A binder for this site on YddM, a putative HTH-type transcriptional regulator from Enterobacterales, faces mixed chemistry. Acidic side chains that need polar partners lie beside hydrophobic ones that favor burial, all on a largely helical surface.

Target sequence: MRQFKISHPGEIIARDLEDLGVSGRRFALNIGVTPATVSRFLAGKTALTPTLAIRIAAALGSTPEFWLRLQSA

Starting binder, a 121-residue nanobody: ELQLVESGGGLVQAGGSLTVSCAASGSTIRGYALGWSRQAPGKERELVAEIVGRRIINYADTVKGRFTISRDNAKNTLYLQMNSLKPEDTAMYYCAARDVLSGSLGPYEYWGQGTQVTVSG

The two are predicted to dock like this:
């Protein structure tokens, strides 16, 4: 496994949403979070909160702990 | 309507490798999270791998390190590479798709008919 890249969870999610053809706004509405909050997170400008991690895990899989661990790097 | 057809199953010895494929038609797979589930005789169906876009990938603990899921949106195809196969991996393997926006926890809506993988030990 290659662990040589810096991977903010927001950047990973933003790229997958682009691949899926899903805007950040539509994603935010789907998980019940304001578009502004998601926009800042996807841009890497804000830290992942536990509440947001729970909602992201519910939408995209894995666990809230997985997403929070990616951020701690 | 999105239609899914699996192929590539077969008989393989323990320790061996096999790749199964899922060809999609009727619609592009691009907007879908995709997965592989398996069902062995007498057991419940188990989601073993899921790929949301091309980077967010989830595996069941029982297959981590041995199975690799991937997708090729241009070819409208989903893959599962299975290595270090064990007799307990014997099952009917189904590909499945769910709309990423329709349900963060919603069930998979589209399913193939399955391809049999049999691992003799």
């Amino acid at each position: 496994m290659r662990q040589f890249k810096i991977s903010h969870p927001g950047e990973i999610i933003a790229r997958d949403l682009e691949d899926l053809g899903v805007s950040g706004r539509r994603f935010a509405l789907n998980i019940g979070v304001t578009p502004a909050t998601v926009s800042r997170f996807l841009a890497g400008k804000t830290a992942l909160t536990p509440t947001l991690a729970i909602r992201i895990a519910a939408a995209l899989g894995s666990t809230p702990e997985f997403w929070l661990r990616l951020q701690s790097a | 309507e999105l239609q899914l057809v699996e192929s590539g199953g077969g008989l393989v010895q323990a320790g061996g490798s096999l790749t199964v494929s899922c060809a999609a038609s009727g619609s592009t797979i691009r907007g879908y999270a995709l997965g592989w589930s398996r069902q062995a005789p007498g057991k419940e169906r188990e989601l073993v791998a899921e790929i949301v876009g091309r980077r967010i990938i989830n595996y069941a603990d029982t297959v981590k390190g041995r199975f690799t899921i991937s997708r090729d949106n241009a070819k409208n195809t989903l893959y599962l590479q299975m290595n270090s196969l064990k007799p307990e991996d014997t099952a009917m393997y189904y590909c499945a798709a769910r709309d990423v926006l329709s349900g963060s926890l919603g069930p998979y809506e589209y399913w193939g008919q399955g391809t049999q993988v049999t691992v003799s030990g």

Structures and binding effects alike come from a computer model of the interface, not from measurement. Numbering is sequential along each chain and follows no antibody scheme.

At the outset, the binder's CDR1 loop meets target E18, D19 and L20, CDR2 gathers around target D16, and CDR3 reaches target L20, V22, R26 and N30. Each design makes one replacement in the reference, the best design so far, and is compared with it.

Problem: What's the likely effect of S104W in CDR3?

Solution: Likely no real change in binding. Serine only grazes target A58 and A59. Tryptophan forms backbone hydrogen bonds with both and rests against target G61, yet these added contacts bring no predicted advantage. Serine stays.

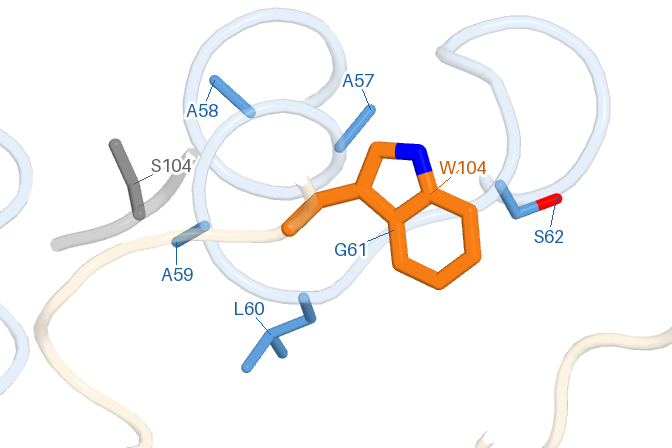
S104W near target A58, A59 and G61, with the old side chain gray, the new one orange and target residues blue. Only one of the repeated predictions is pictured each time, with dashes for its possible hydrogen bonds; the text follows the consensus of the predictions, so the two can differ.

Problem: Is the S104T variant predicted to strengthen or weaken binding?

Solution: Neither; predicted binding stays about the same. Threonine keeps the marginal contact with target A58 and A59 and merely brushes target N30 and I31. This side chain seems to matter little, and the reference stands.

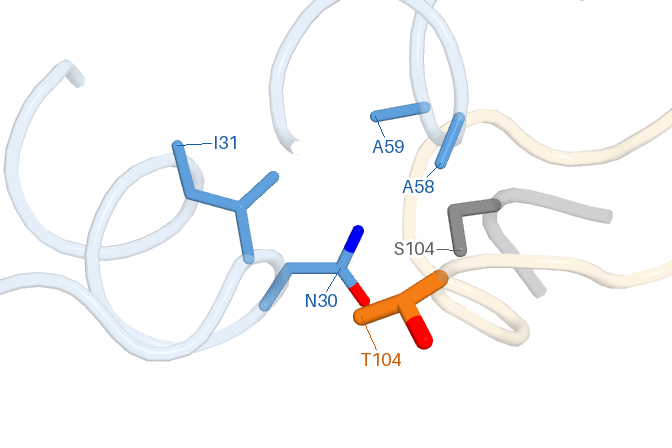
S104T with target N30, I31, A58 and A59.

Problem: Does I56R in CDR2 cost anything in binding?

Solution: No cost; predicted binding holds. Isoleucine lies against target I13, D16 and W67. Arginine gives up I13 but forms a salt bridge with D16 and hydrogen bonds with target L60 and S62. These may offset the backbone bonds to D16 lost at binder positions 53, 54 and 56. Isoleucine stays.

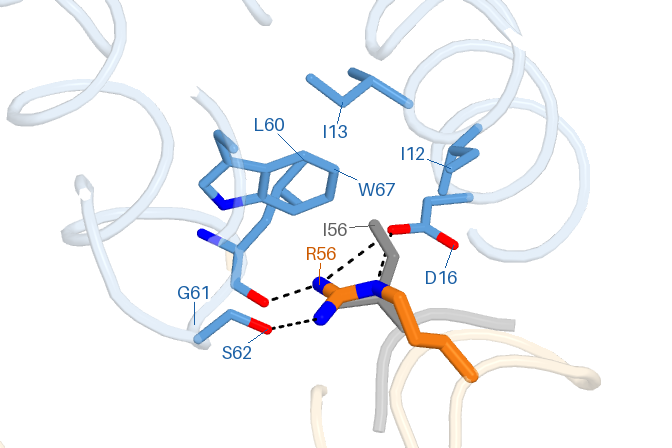
I56R with target I13, D16, L60, S62 and W67.

Problem: What happens to binding with R30V in CDR1?

Solution: It likely goes down. Arginine hydrogen-bonds to the backbone of target E18 and D19, which valine's short, nonpolar side chain cannot do. That may explain the loss, although the variant cannot be reliably placed on the target.

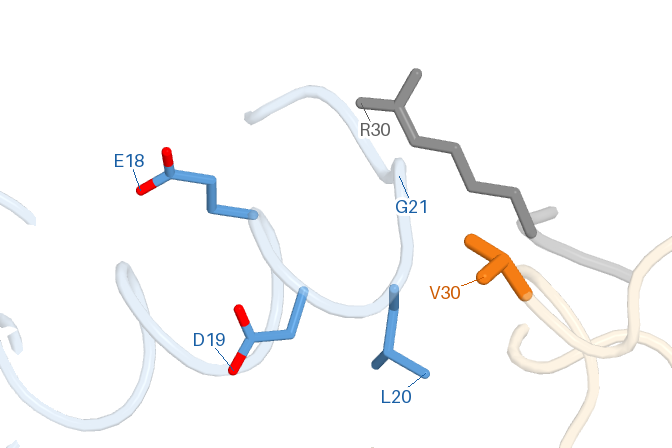
R30V with target E18, D19 and L20.

Problem: What's the likely effect of I56S?

Solution: Likely a loss in binding. The modelled complex is uncertain, but serine is presumably too small to replace isoleucine's packing against target I13 and W67, or to reach the partners that arginine finds.

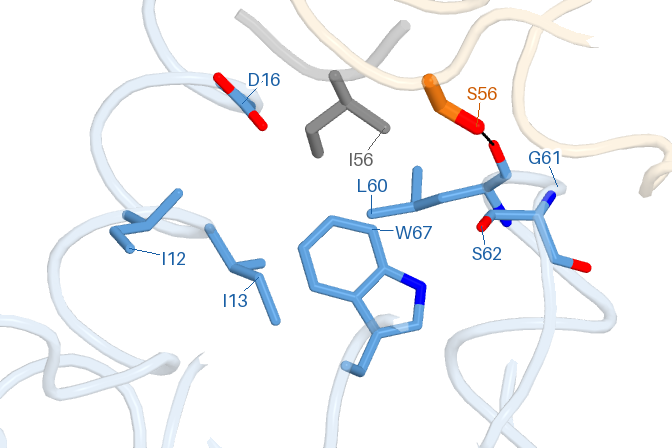
I56S with target I13, D16 and W67.

Problem: Is L105P in CDR3 predicted to strengthen or weaken binding?

Solution: Predicted to strengthen it, so L105P enters the reference. Leucine hardly reaches target A58, and proline has no consistent partner. Binder S104 gains packing against target L60, while binder R30 and N58 lose some of theirs. The contacts give no clear explanation; proline's ring may steady a useful loop shape.

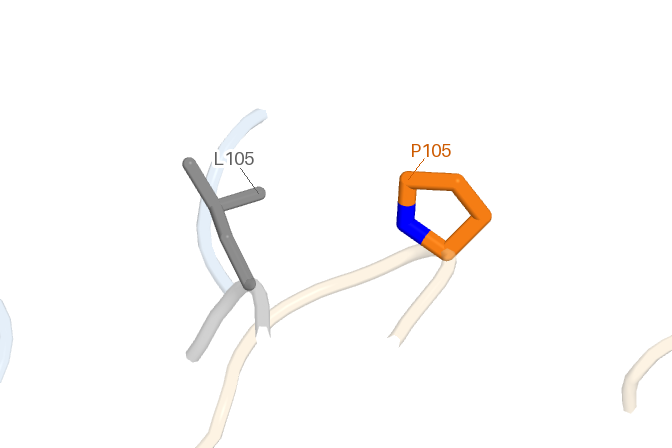
L105P, with no target residue near enough to be drawn.

Problem: Does G103S in CDR3 cost anything in binding?

Solution: Yes, predicted binding falls. Glycine skims target A58 and A59, whereas serine makes no lasting contact. Binder S104 loses its backbone hydrogen bond with target A59, and binder N58 leaves target G61, suggesting that the added side chain disturbs the fit.

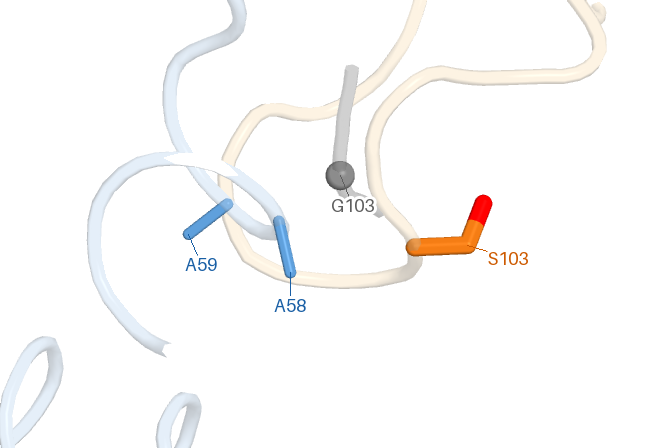
G103S with target A58 and A59.

Problem: What happens to binding with G31W in CDR1?

Solution: It likely drops sharply. Glycine sits just within reach of target L20, and the tryptophan variant yields no dependable complex. There may be too little room for its large ring system.

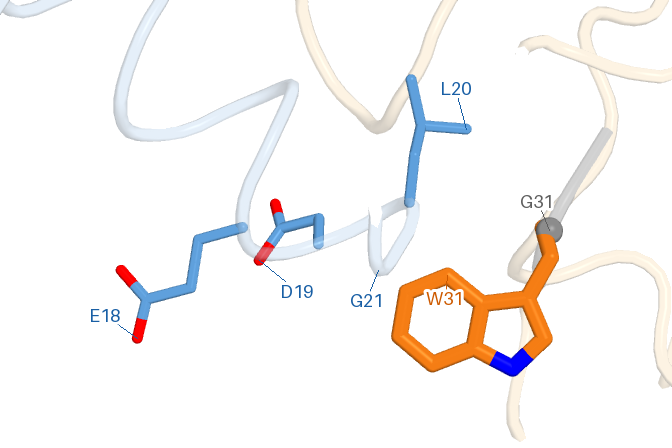
G31W overlaid on the reference pose, with target D19, L20 and G21.

Problem: What's the likely effect of G103A?

Solution: Likely a loss in binding. Alanine brushes target N30 instead of A58 and A59, and binder S104 loses both its bond to target A59 and its packing against target L60. Since serine also costs predicted binding, the loop may need glycine's backbone freedom.

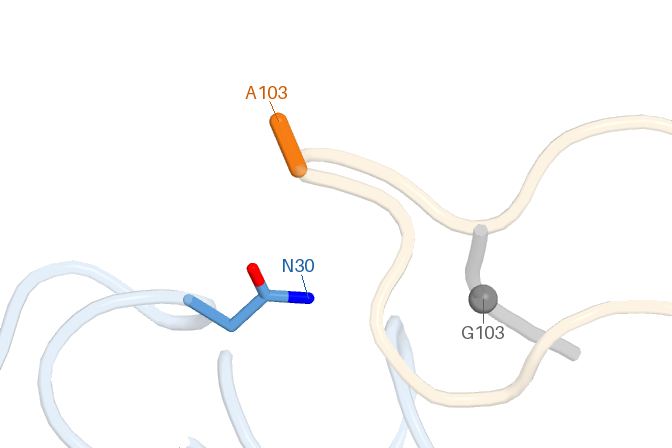
G103A with target N30.

Problem: Is the G31N variant predicted to strengthen or weaken binding?

Solution: Predicted to strengthen it, and G31N is carried forward. A glancing contact with target L20 becomes a hydrogen bond to its backbone. Asparagine plausibly supplies a polar partner without tryptophan's bulk.

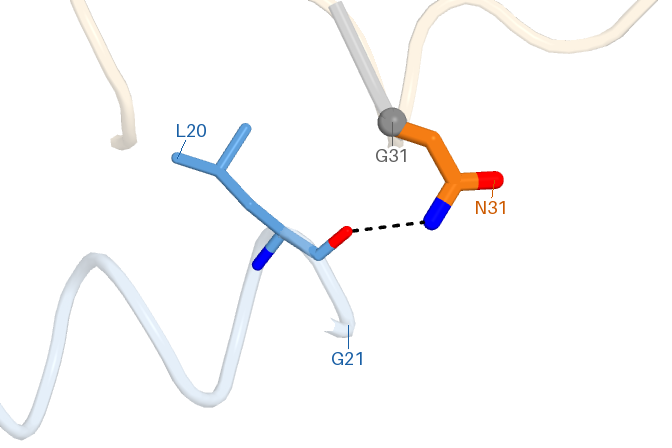
G31N with target L20 and G21.

Problem: Does V52I in CDR2 cost anything in binding?

Solution: Yes, binding is expected to weaken. Both residues only graze target D16, L20 and L60, with isoleucine also brushing W67. Despite new packing elsewhere against target L20 and F66, binder R55 loses its salt bridge to target D16. The extra carbon may nudge CDR2 out of position.

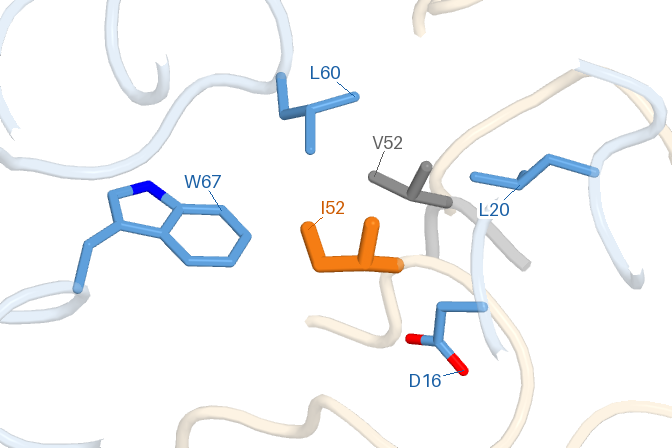
V52I with target D16, L20, L60 and W67.

Problem: What happens to binding with V100I in CDR3?

Solution: It likely goes up, and V100I joins the reference. Valine rests against target L20; isoleucine also reaches target V22 and takes over binder L101's backbone hydrogen bond to target N30. Binder R98 gains a bond to the backbone of target A59. The longer side chain probably covers this hydrophobic patch more fully.

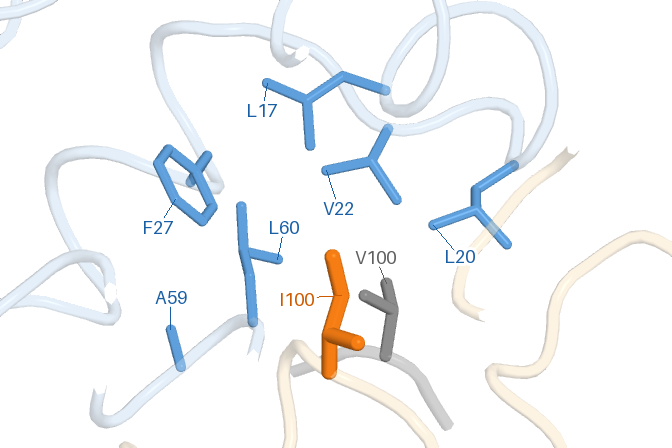
V100I with target L17, L20, V22, F27 and L60.

Problem: What's the likely effect of R55T in CDR2?

Solution: Likely a large loss in binding. Arginine forms salt bridges with target D16 and D19. Threonine hydrogen-bonds to D16 and touches target I12, but carries no charge. Pairing with the two acids apparently outweighs any repulsion from nearby target R15.

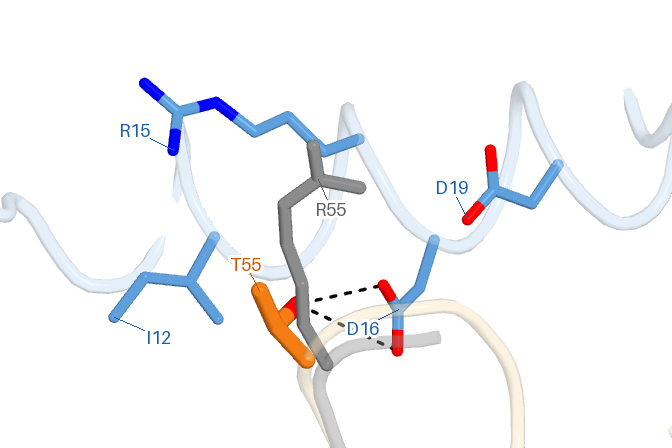
R55T with target I12, R15, D16 and D19.

Problem: Is G53E in CDR2 predicted to strengthen or weaken binding?

Solution: Predicted to weaken it greatly. Glycine's backbone hydrogen-bonds to target D16. The variant's placement is unresolved, but glutamate would plausibly crowd this close approach and repel target D16 and D19.

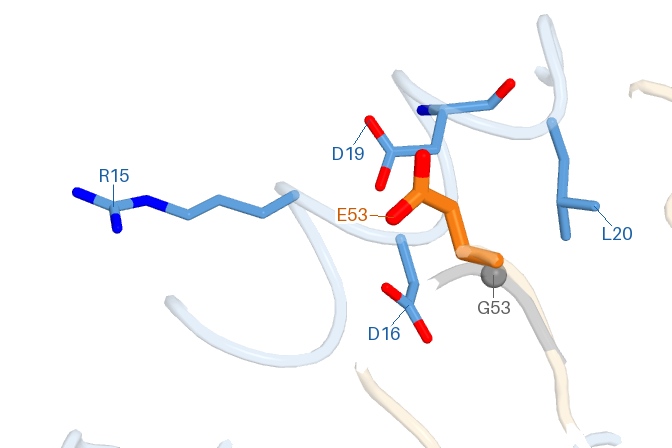
G53E overlaid on the reference pose, with target R15, D16, D19 and L20.

Problem: Does V52I cost anything now that the reference carries V100I?

Solution: Yes, predicted binding falls steeply. Valine now sits against target L60, which isoleucine only skims. Binder N58 loses its hydrogen bonds to the backbone of target L60 and S62, while binder I56 and N58 again meet target F66. This too suggests a displaced CDR2.

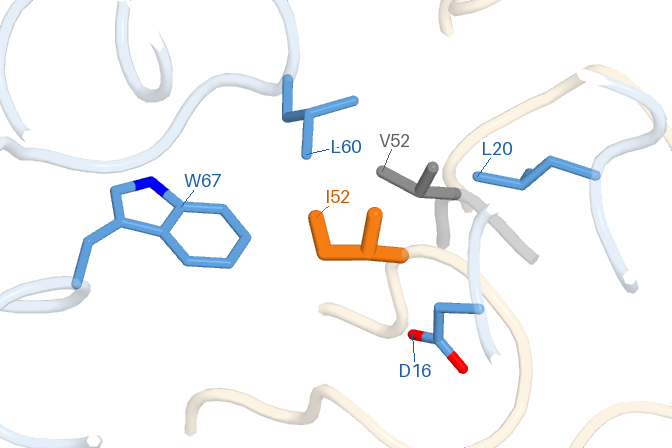
V52I beside target D16, L20, L60 and W67.

Problem: What happens to binding with S102T in CDR3?

Solution: It likely goes down. Serine and threonine both make only faint contact with target N30, and binder I100 even gains packing against target L60. The contacts do not explain this loss.

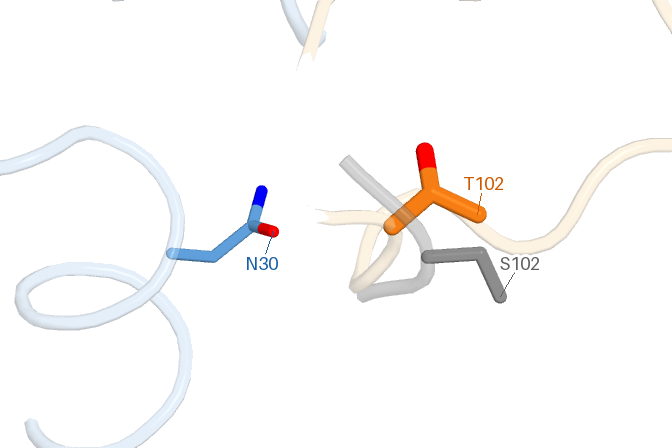
S102T with target N30.

Problem: What's the likely effect of N31F in CDR1?

Solution: Likely a large loss in binding. Phenylalanine's side chain cannot make asparagine's hydrogen bond to the backbone of target L20, and no trustworthy complex emerges. As with tryptophan, an aromatic ring seems too bulky here.

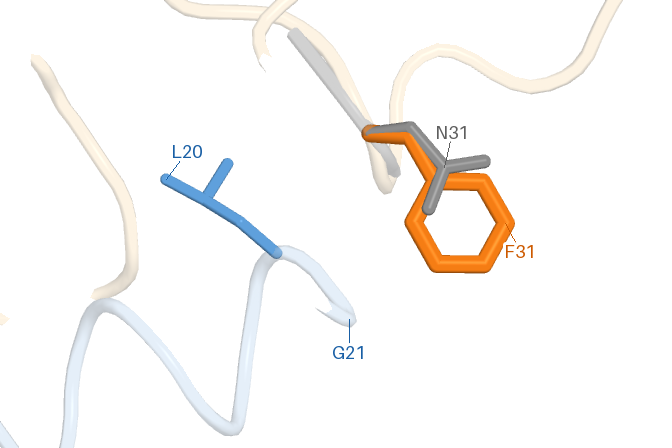
N31F overlaid on the reference pose, with target L20 and G21.

Problem: Is the I56V variant predicted to strengthen or weaken binding?

Solution: Predicted to weaken it. In the reference, isoleucine contacts target I12, I13, D16 and W67. Valine keeps the last two but, one carbon shorter, misses I12 and I13, which probably accounts for the loss.

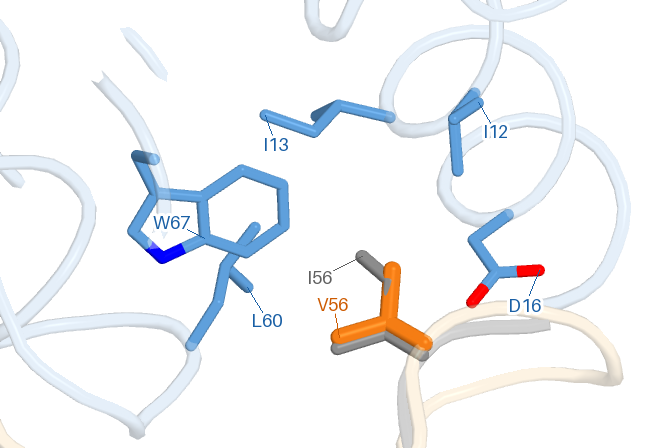
I56V with target I12, I13, D16 and W67.

Problem: Does I56W cost anything in binding?

Solution: Yes, the predicted cost is large. The variant has no reliable placement to compare with isoleucine's fit against target I12, I13 and W67. Because flexible arginine is tolerated, the difficulty is probably tryptophan's broad, rigid shape.

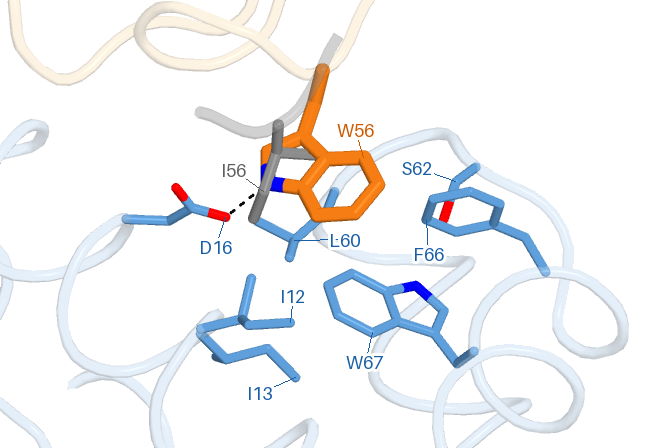
I56W with target I12, I13, D16, F66 and W67.

The best design combines G31N/V100I/L105P and is predicted to bind far better than the starting nanobody, with a confidently modelled interface.

Final sequence: ELQLVESGGGLVQAGGSLTVSCAASGSTIRNYALGWSRQAPGKERELVAEIVGRRIINYADTVKGRFTISRDNAKNTLYLQMNSLKPEDTAMYYCAARDILSGSPGPYEYWGQGTQVTVSG

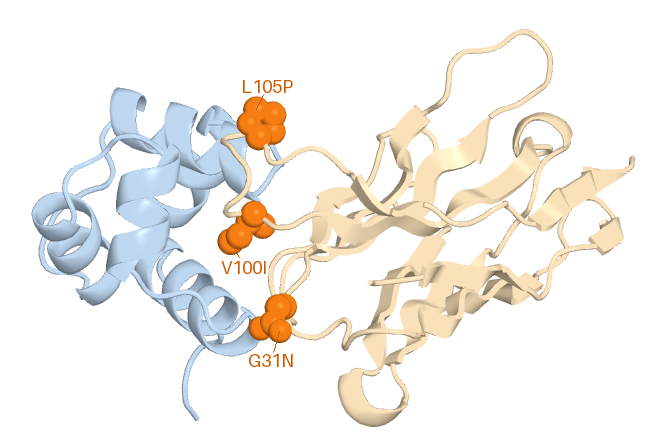
The final complex, with the target pale blue, the binder pale orange and the side chains changed by G31N/V100I/L105P as orange spheres.

The predictions favor a binder that meets target D16 and D19 with a positive side chain at position 55, supported by backbone hydrogen bonds to D16 from binder G53, R54 and I56. Position 56 needs reach without rigid bulk: isoleucine suits target I12, I13 and W67, and arginine does about as well through partly different contacts. Polar side chains at binder R30, N31, N58 and R98 engage the target's backbone, although the last two are untested by replacement. In CDR3, aliphatic I100 and L101 cover target L20 and V22, with glycine favored at binder position 103 and proline at 105, while 104 tolerates change.

On the binder, the predictions argue against aromatic rings at 31, short side chains or tryptophan at 56, glutamate at 53, and giving up arginine at 30 or 55. Even small enlargements are disfavored at V52, S102 and G103.